Biochemist: The target is a PadR family transcriptional regulator: MIPSQMLKGILEGCVLKVICDSETYGYEISQKLREHGFEEISEGTIYPLLLRMEKNGLIEATYKASALGPKRKYFHITGEGKKELTDFLTAYREMEQAVRHLFAEGRQEAAEGKTEAAGKGSGAAK

The starting nanobody, numbered sequentially along its chain, is: QVQLQESGGGLEQPGGSLRLSCATSGVTFSDLFLGWYRQAPGKQRELVATFLSYDDTDYADFVEGRFTISRDNAKNTVYLQMNGLRPEDTAVYYCHAVLVDEEDGSDVEYWGQGTQVTVSS

A model of the two together, with the target as the first chain:
């Protein structure tokens, strides 16, 4: 289970990615995130994020009328949102490398005392 | 202290209607992101309807236009109008509120005790 504090720092970028890939709506965003392994996400987190992202100009909304159902608010990514998504991915990759490097030093001392039989990368998380 | 108090559940026939109410207290109503969730026995809790902002709403796909979320700001109350009820709608329905702390990004969630909706098969 991903700790909520760690998830909070990542979730906005993930939501932006979902919206970038296709025009979509709140319920669908939550379902897509769960399909990608975010099943333990707080259900109350997604909708406030969408409001903040809209207020900050990262996404825009269009309302699609239905002849038989309620109007549904669909989101599109903006130019500023695409820039933010690119920045997020760059920053995430830099953080991942830094963490991996830090743990590789400790992992080398603990893991290689015997032989190099086990896969090295799997022990880097924490 | 923030409190959410649901009412309006009960037993209904297929095709029938119920209106659920959730009275809120202990917080400024306009600061809350309000919604309705449900949990059937042996299943995970799932979204039914929520406000995305003060005036915008979203619904689970299974609602299929049958349910409507609304609110009365003067009464600090959120509602779920349920029409065209089906046996699959049988569940405990929970009022849900989120108070967003923009300074540290911490969101505080509040849940009601739930109200049972039973639709005979």
């Amino acid at each position: 289970m991903i700790p909520s504090q760690m998830l909070k720092g990542i979730l906005e970028g993930c939501v932006l990615k979902v919206i970038c890939d296709s025009e979509t709506y709140g319920y669908e965003i939550s379902q897509k995130l769960r399909e990608h392994g975010f099943e333990e996400i707080s259900e109350g987190t997604i909708y406030p994020l969408l409001l903040r992202m809209e207020k900050n100009g990262l996404i825009e909304a269009t309302y699609k009328a239905s002849a038989l159902g309620p109007k549904r608010k669909y989101f599109h990514i903006t130019g500023e949102g695409k820039k933010e998504l690119t920045d997020f991915l760059t920053a995430y990759r830099e953080m991942e490398q830094a963490v991996r490097h830090l743990f590789a030093e400790g992992r080398q001392e603990a893991a290689e005392g015997k032989t190099e039989a086990a896969g090295k990368g799997s022990g880097a998380a924490k | 202290q923030v409190q959410l108090q649901e009412s309006g559940g009960g037993l209904e026939q297929p095709g029938g209607s119920l209106r659920l109410s959730c009275a809120t207290s202990g917080v400024t109503f306009s600061d809350l992101f309000l919604g309705w969730y449900r949990q059937a026995p042996g299943k995970q809790r799932e979204l039914v309807a929520t406000f995305l902002s003060y005036d915008d709403t979203d619904y689970a796909d299974f609602v299929e236009g049958r349910f409507t979320i609304s609110r009365d700001n003067a009464k600090n109350t959120v509602y779920l109008q349920m029409n065209g009820l089906r046996p699959e709608d049988t569940a405990v329905y929970y009022c849900h509120a989120v108070l967003v702390d923009e300074e540290d990004g911490s969101d505080v969630e509040y849940w009601g005790q739930g109200t049972q909706v039973t639709v005979s098969s």

Structural biologist: All structures and binding effects here are computed, and none has been measured.

Biochemist: Does the nanobody gain or lose affinity with F33W+D58P?

Structural biologist: It loses predicted affinity. Originally, F33 in CDR1 rests against target P48 and L51, while D58 in CDR2 hydrogen-bonds to the target backbone at G26 and Y27. The variant has no reliable modelled placement, so tryptophan's bulk and proline's inability to make those bonds are only possible causes. The starting design remains our reference.

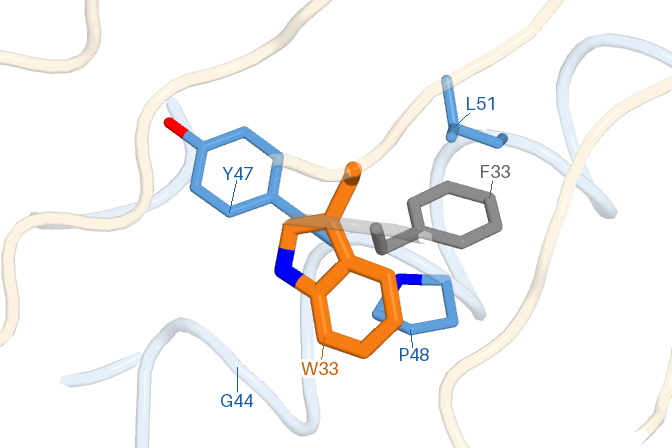
F33W near target Y47, P48 and L51, with the old side chain gray, the new one orange and target residues blue. Dashes in these pictures mark polar contacts in a single prediction; the text follows the consensus of the predictions, so the two can differ.

Biochemist: Can I order F33I+E102D without worrying about losing binding?

Structural biologist: Yes, predicted binding improves greatly, and this becomes the reference. The smaller I33 still touches target P48. In CDR3, E102 has no steady partner, whereas the shorter D102 forms a salt bridge with target K55. Binder L47 also gains packing against target Y27, and binder D58 a hydrogen bond to target Y47. Either replacement could be responsible.

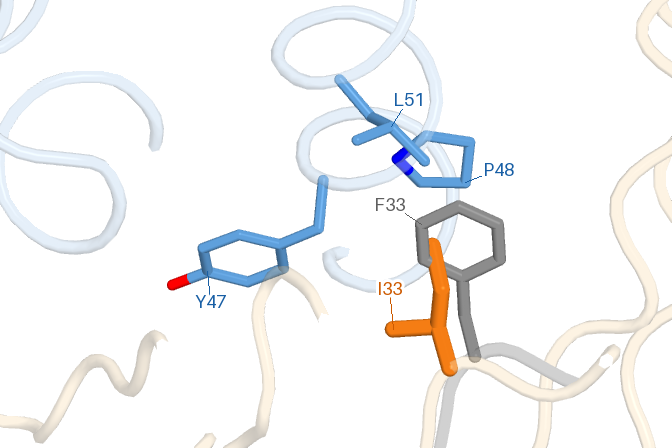
F33I beside target Y47, P48 and L51.

Biochemist: Hypothetically, would adding S106N+E109Q make binding worse or better?

Structural biologist: Better, by prediction, so both join the reference. In CDR3, S106 only grazes target K8, while N106 hydrogen-bonds to it. Q109 trades glutamate's hydrogen bond to target S42 for one to T45, plus packing against G44. The amides may suit this polar patch well enough to outweigh some lost contacts with target E43 and Y25.

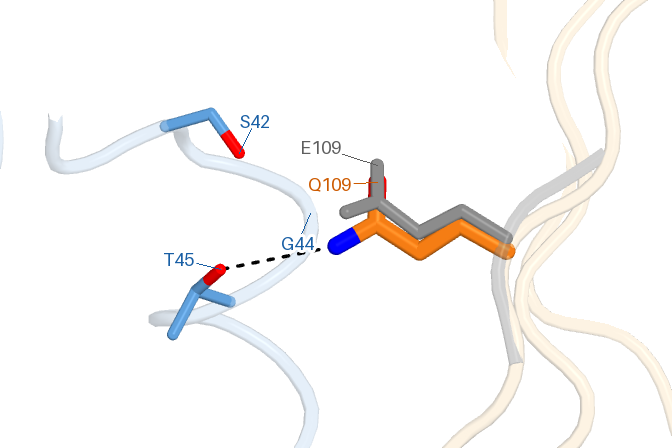
E109Q beside target S42, G44 and T45.

Biochemist: Would N106G+Q109R tighten or loosen the grip?

Structural biologist: Loosen it considerably, in the model. Glycine gives up the bond to target K8. R109 hydrogen-bonds to target S42 and T45, but neither it nor binder V98 now lies against target G44. The new polar contact apparently cannot repay those losses.

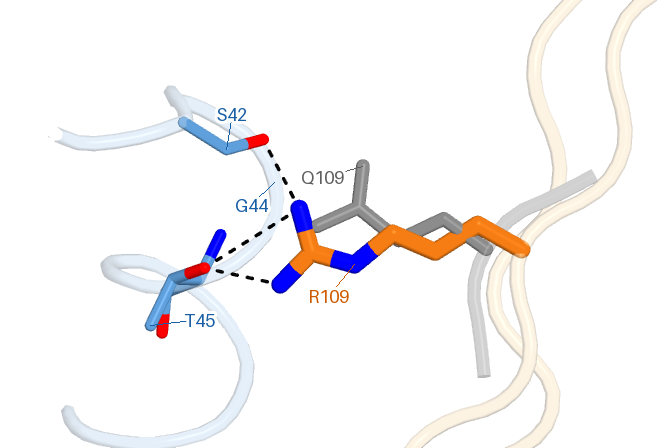
Q109R with target S42, G44 and T45.

Biochemist: Is complex formation favoured or disfavoured by L52F+D58W?

Structural biologist: Strongly disfavoured, the prediction says. In the reference's CDR2, L52 sits against target Y47 and K73. D58 hydrogen-bonds to target Y47 and the Y27 backbone, and pairs with target R72. Large aromatics might crowd this area, and the charge is gone, but the variant's placement is too uncertain to confirm either explanation.

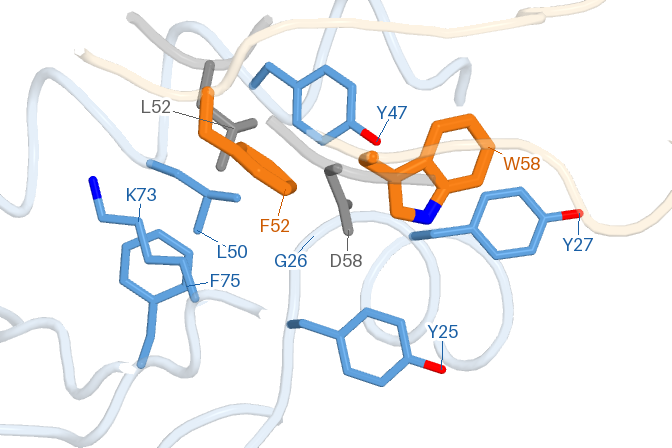
L52F+D58W among target Y27, Y47, K73 and F75.

Biochemist: Does G105D+D107Y gain or lose affinity relative to the reference?

Structural biologist: It is expected to lose affinity. Binder D107 touches target P48 and forms a salt bridge with target R52. Y107 keeps the packing, while D105 takes over the bridge. However, binder I33 leaves target L51, and binder V100 leaves target P48 as binder V98 meets it. Moving the charge along CDR3 seems an imperfect substitute.

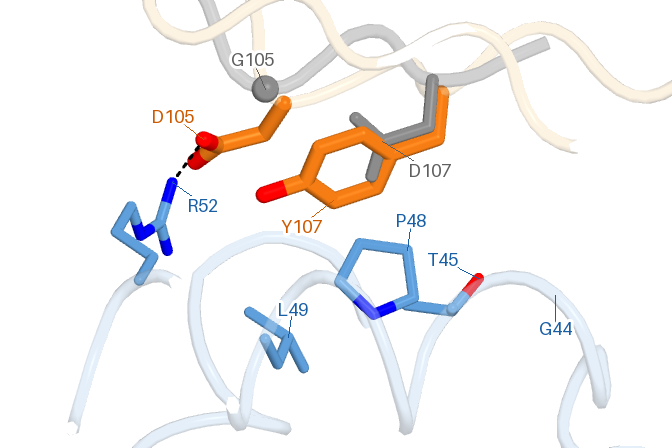
G105D+D107Y near target P48 and R52.

Biochemist: Can I order D102A+G105N and expect to keep binding?

Structural biologist: No, predicted binding drops. N105 hydrogen-bonds to target R52, which glycine hardly reaches, and binder V98 gains contact with target P48. But A102 cannot pair with target K55. That salt bridge may be worth more than the gains, or the loop may need glycine's flexibility.

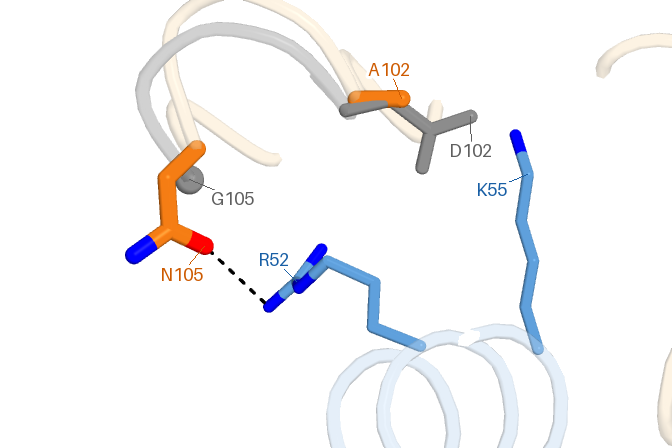
D102A+G105N near target R52 and K55.

Biochemist: Would D58N+Y59E make this a worse binder or a better one?

Structural biologist: Much worse, as modelled. N58 keeps the hydrogen bond to target Y47 and touches target G26 and Y27, but loses the Y27 backbone bond and the R72 salt bridge. E59 still touches target P70, yet lacks Y59's backbone hydrogen bond to target R72. Asparagine is about aspartate's size, which suggests charge matters here, although Y59E may share the blame.

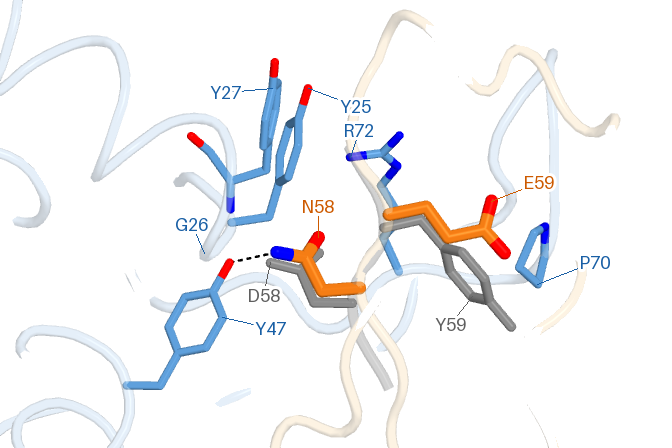
D58N+Y59E among target Y27, Y47, P70 and R72.

Biochemist: Would the grip tighten or loosen with D58S+D107Y?

Structural biologist: It is predicted to loosen sharply. These replacements remove the carboxylates that pair with target R72 and R52 in the reference. That is a plausible cause, but no trustworthy bound arrangement emerges to show what the new side chains do.

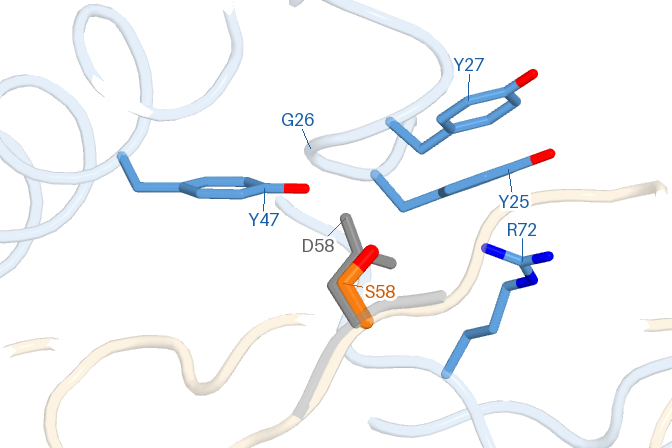
D58S, with the variant laid onto the reference's pose, near target Y27, Y47 and R72.

Biochemist: Does D102E+N106S favour or disfavour the complex?

Structural biologist: It disfavours the computed complex. Both positions revert to their starting residues: E102 only brushes target K55, and S106 only brushes target K8, so the salt bridge and hydrogen bond disappear. Binder D58 also loses its bridge to target R72. Glutamate keeps the charge, so geometry may matter at 102.

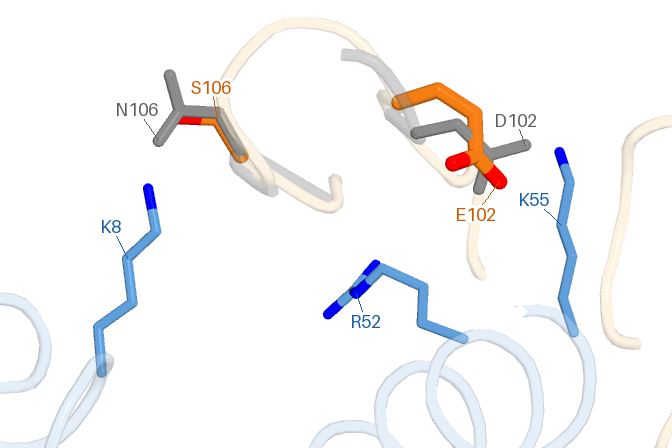
D102E+N106S near target K8, R52 and K55.

Biochemist: Is affinity gained or lost with V98Y+G105A?

Structural biologist: A great deal of predicted affinity is lost. Binder V98 lies against target G44, whereas Y98 meets target P48, from which binder I33 and V100 withdraw. A105 has no steady partner, and binder D58 loses its bridge to target R72. I suspect the ring displaces its neighbours, though alanine could also alter the loop.

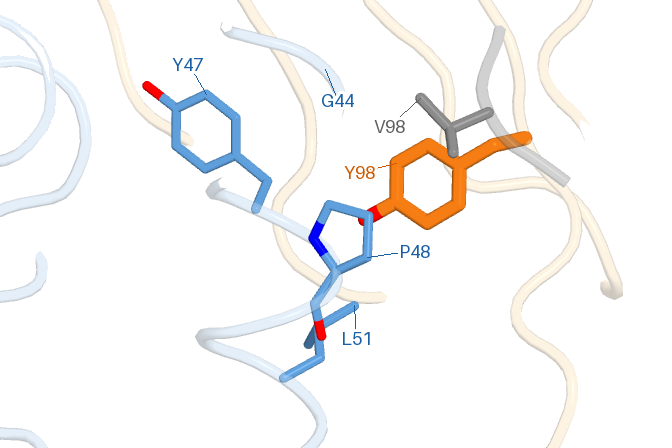
V98Y near target G44, Y47 and P48.

Biochemist: Could I order I33F+D107Y without sacrificing binding?

Structural biologist: No, binding is expected to fall steeply. In the current reference, I33 touches target Y47, P48 and L51, while F33 misses Y47. Y107 abandons target P48 and R52 to pack and hydrogen-bond at target T45. Meanwhile, binder Q109 loses target G44 and T45, and binder D102 its bridge to target K55. The tyrosine may be competing for glutamine's place here.

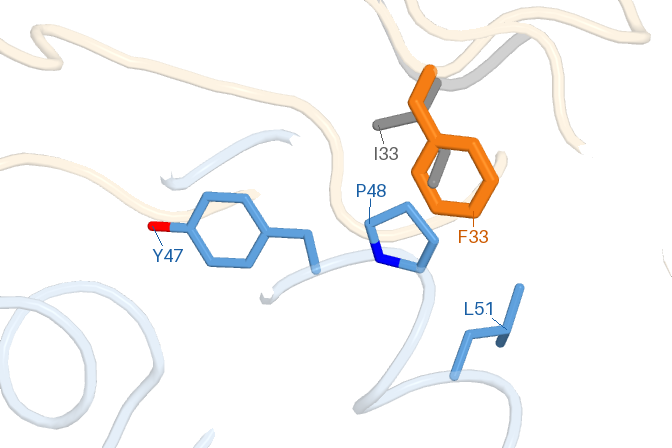
I33F beside target Y47, P48 and L51.

Biochemist: Hypothetically, is binding better or worse with D58V+D102E?

Structural biologist: Far worse, by prediction. Valine cannot reproduce D58's polar bonds to target Y27, Y47 and R72, and the longer E102 may again fail to pair with target K55. Both are inferences, since this variant cannot be placed reliably.

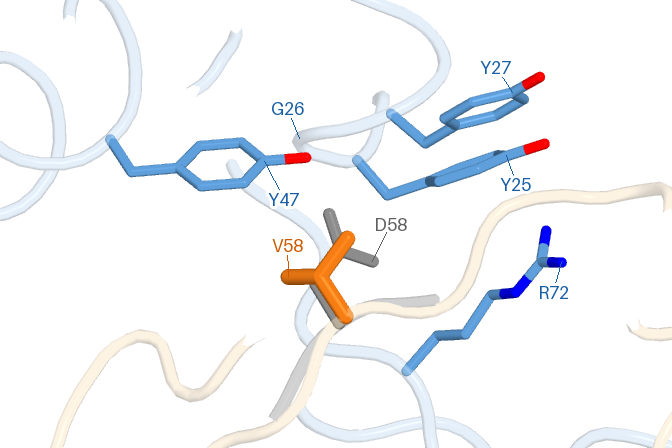
D58V near target Y27, Y47 and R72.

Biochemist: Would T50M+N106E tighten or loosen the hold?

Structural biologist: Likely neither: predicted binding is about the same, and the reference stays. In CDR2, T50 touches target Y47, and the longer M50 also reaches target E43 and G44, though binder L47 loses its packing with target Y47. E106 turns the hydrogen bond to target K8 into a salt bridge. Both may be tolerated, or their effects may cancel.

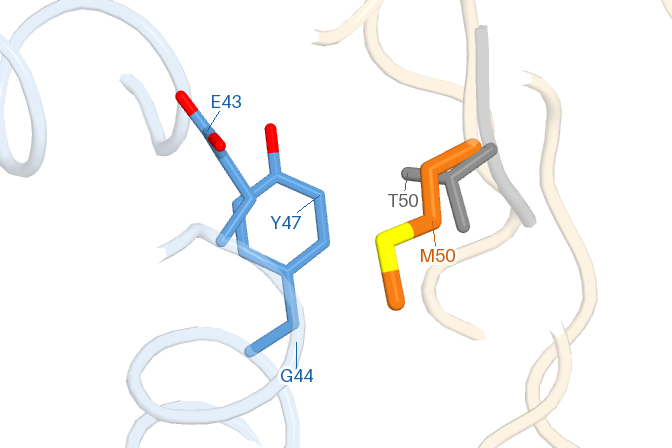
T50M beside target E43, G44 and Y47.

Biochemist: Is complex formation favoured or disfavoured by D104S+Q109G?

Structural biologist: Disfavoured, in the model. D104 only skims target K8, and S104 has no steady contact. G109 surrenders glutamine's packing with target G44 and hydrogen bond to T45, which looks the costlier change. Contacts also shift elsewhere: binder Y37 gains target E43, while binder V100 loses target P48 and binder D58 its bridge to target R72.

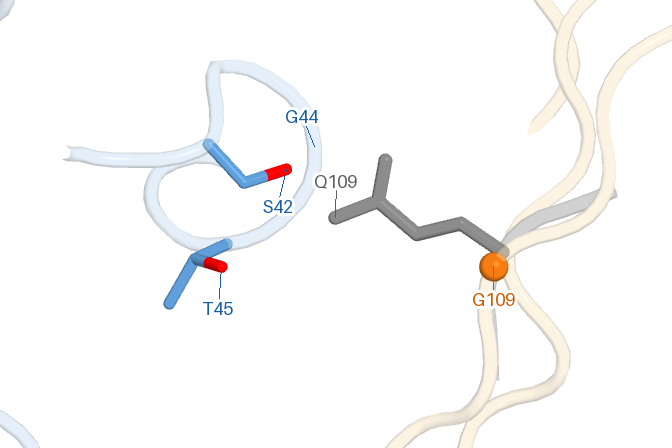
Q109G near target S42, G44 and T45.

Biochemist: Does L52A+D102G gain or lose affinity?

Structural biologist: It suffers a large predicted loss. A52 still touches target Y47 but no longer reaches target K73. G102 loses the salt bridge to target K55 and merely grazes target R52. Lost packing and lost charge pairing could both contribute.

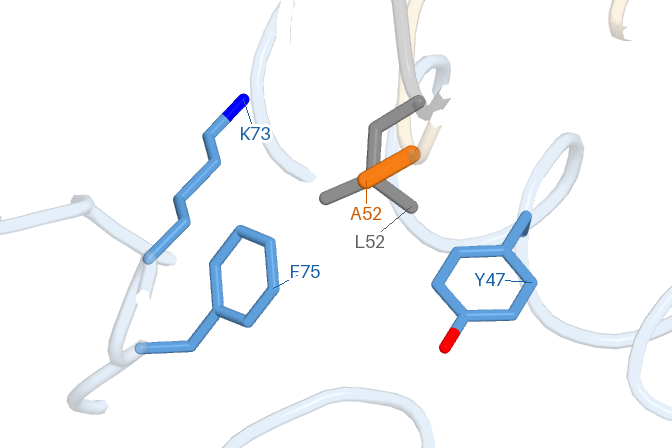
L52A near target Y47, K73 and F75.

Biochemist: Which design is best overall?

Structural biologist: The reference carrying F33I+E102D+S106N+E109Q. It is predicted to bind far better than the start, with moderate confidence in its modelled interface. Its sequence is: QVQLQESGGGLEQPGGSLRLSCATSGVTFSDLILGWYRQAPGKQRELVATFLSYDDTDYADFVEGRFTISRDNAKNTVYLQMNGLRPEDTAVYYCHAVLVDDEDGNDVQYWGQGTQVTVSS

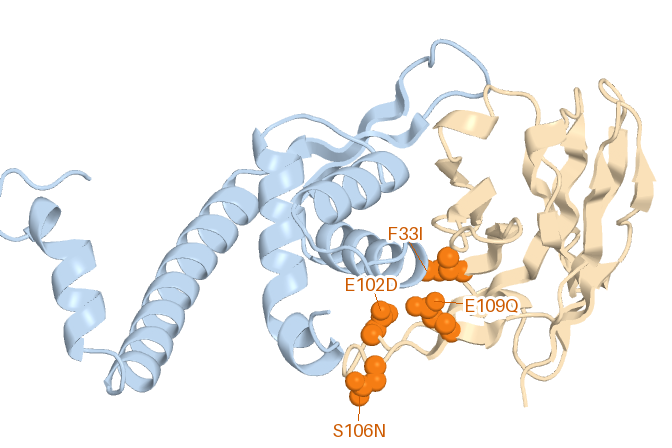
The whole final complex, with the target pale blue, the binder pale orange and side chains differing from the start as orange spheres.

Biochemist: What does this target want from a binder?

Structural biologist: The predictions favour compact packing surrounded by well-placed acidic and amide groups, though the replacements come in pairs, so individual roles are inferred. Binder I33, L47, T50, L52, V98 and V100 cover the target's helical surface around G44, Y47, P48 and L51. Mostly these are medium-sized aliphatic side chains, with leucine at 52 long enough to reach target K73.

Around them, binder aspartates 58, 102 and 107 pair with target R72, K55 and R52, respectively, and every variant replacing one fares worse. Binder D56 and D61, never varied, add salt bridges to target K73 and R72. Glutamine suits binder position 109, beside target G44 and T45, while 106 favours a partner for target K8: asparagine, or perhaps glutamate.

The predictions argue against aromatics at binder positions 33, 52, 98 and 107, against trimming contacting side chains to glycine or alanine, and especially against replacing D58. An added contact seems to offer little when it costs established ones.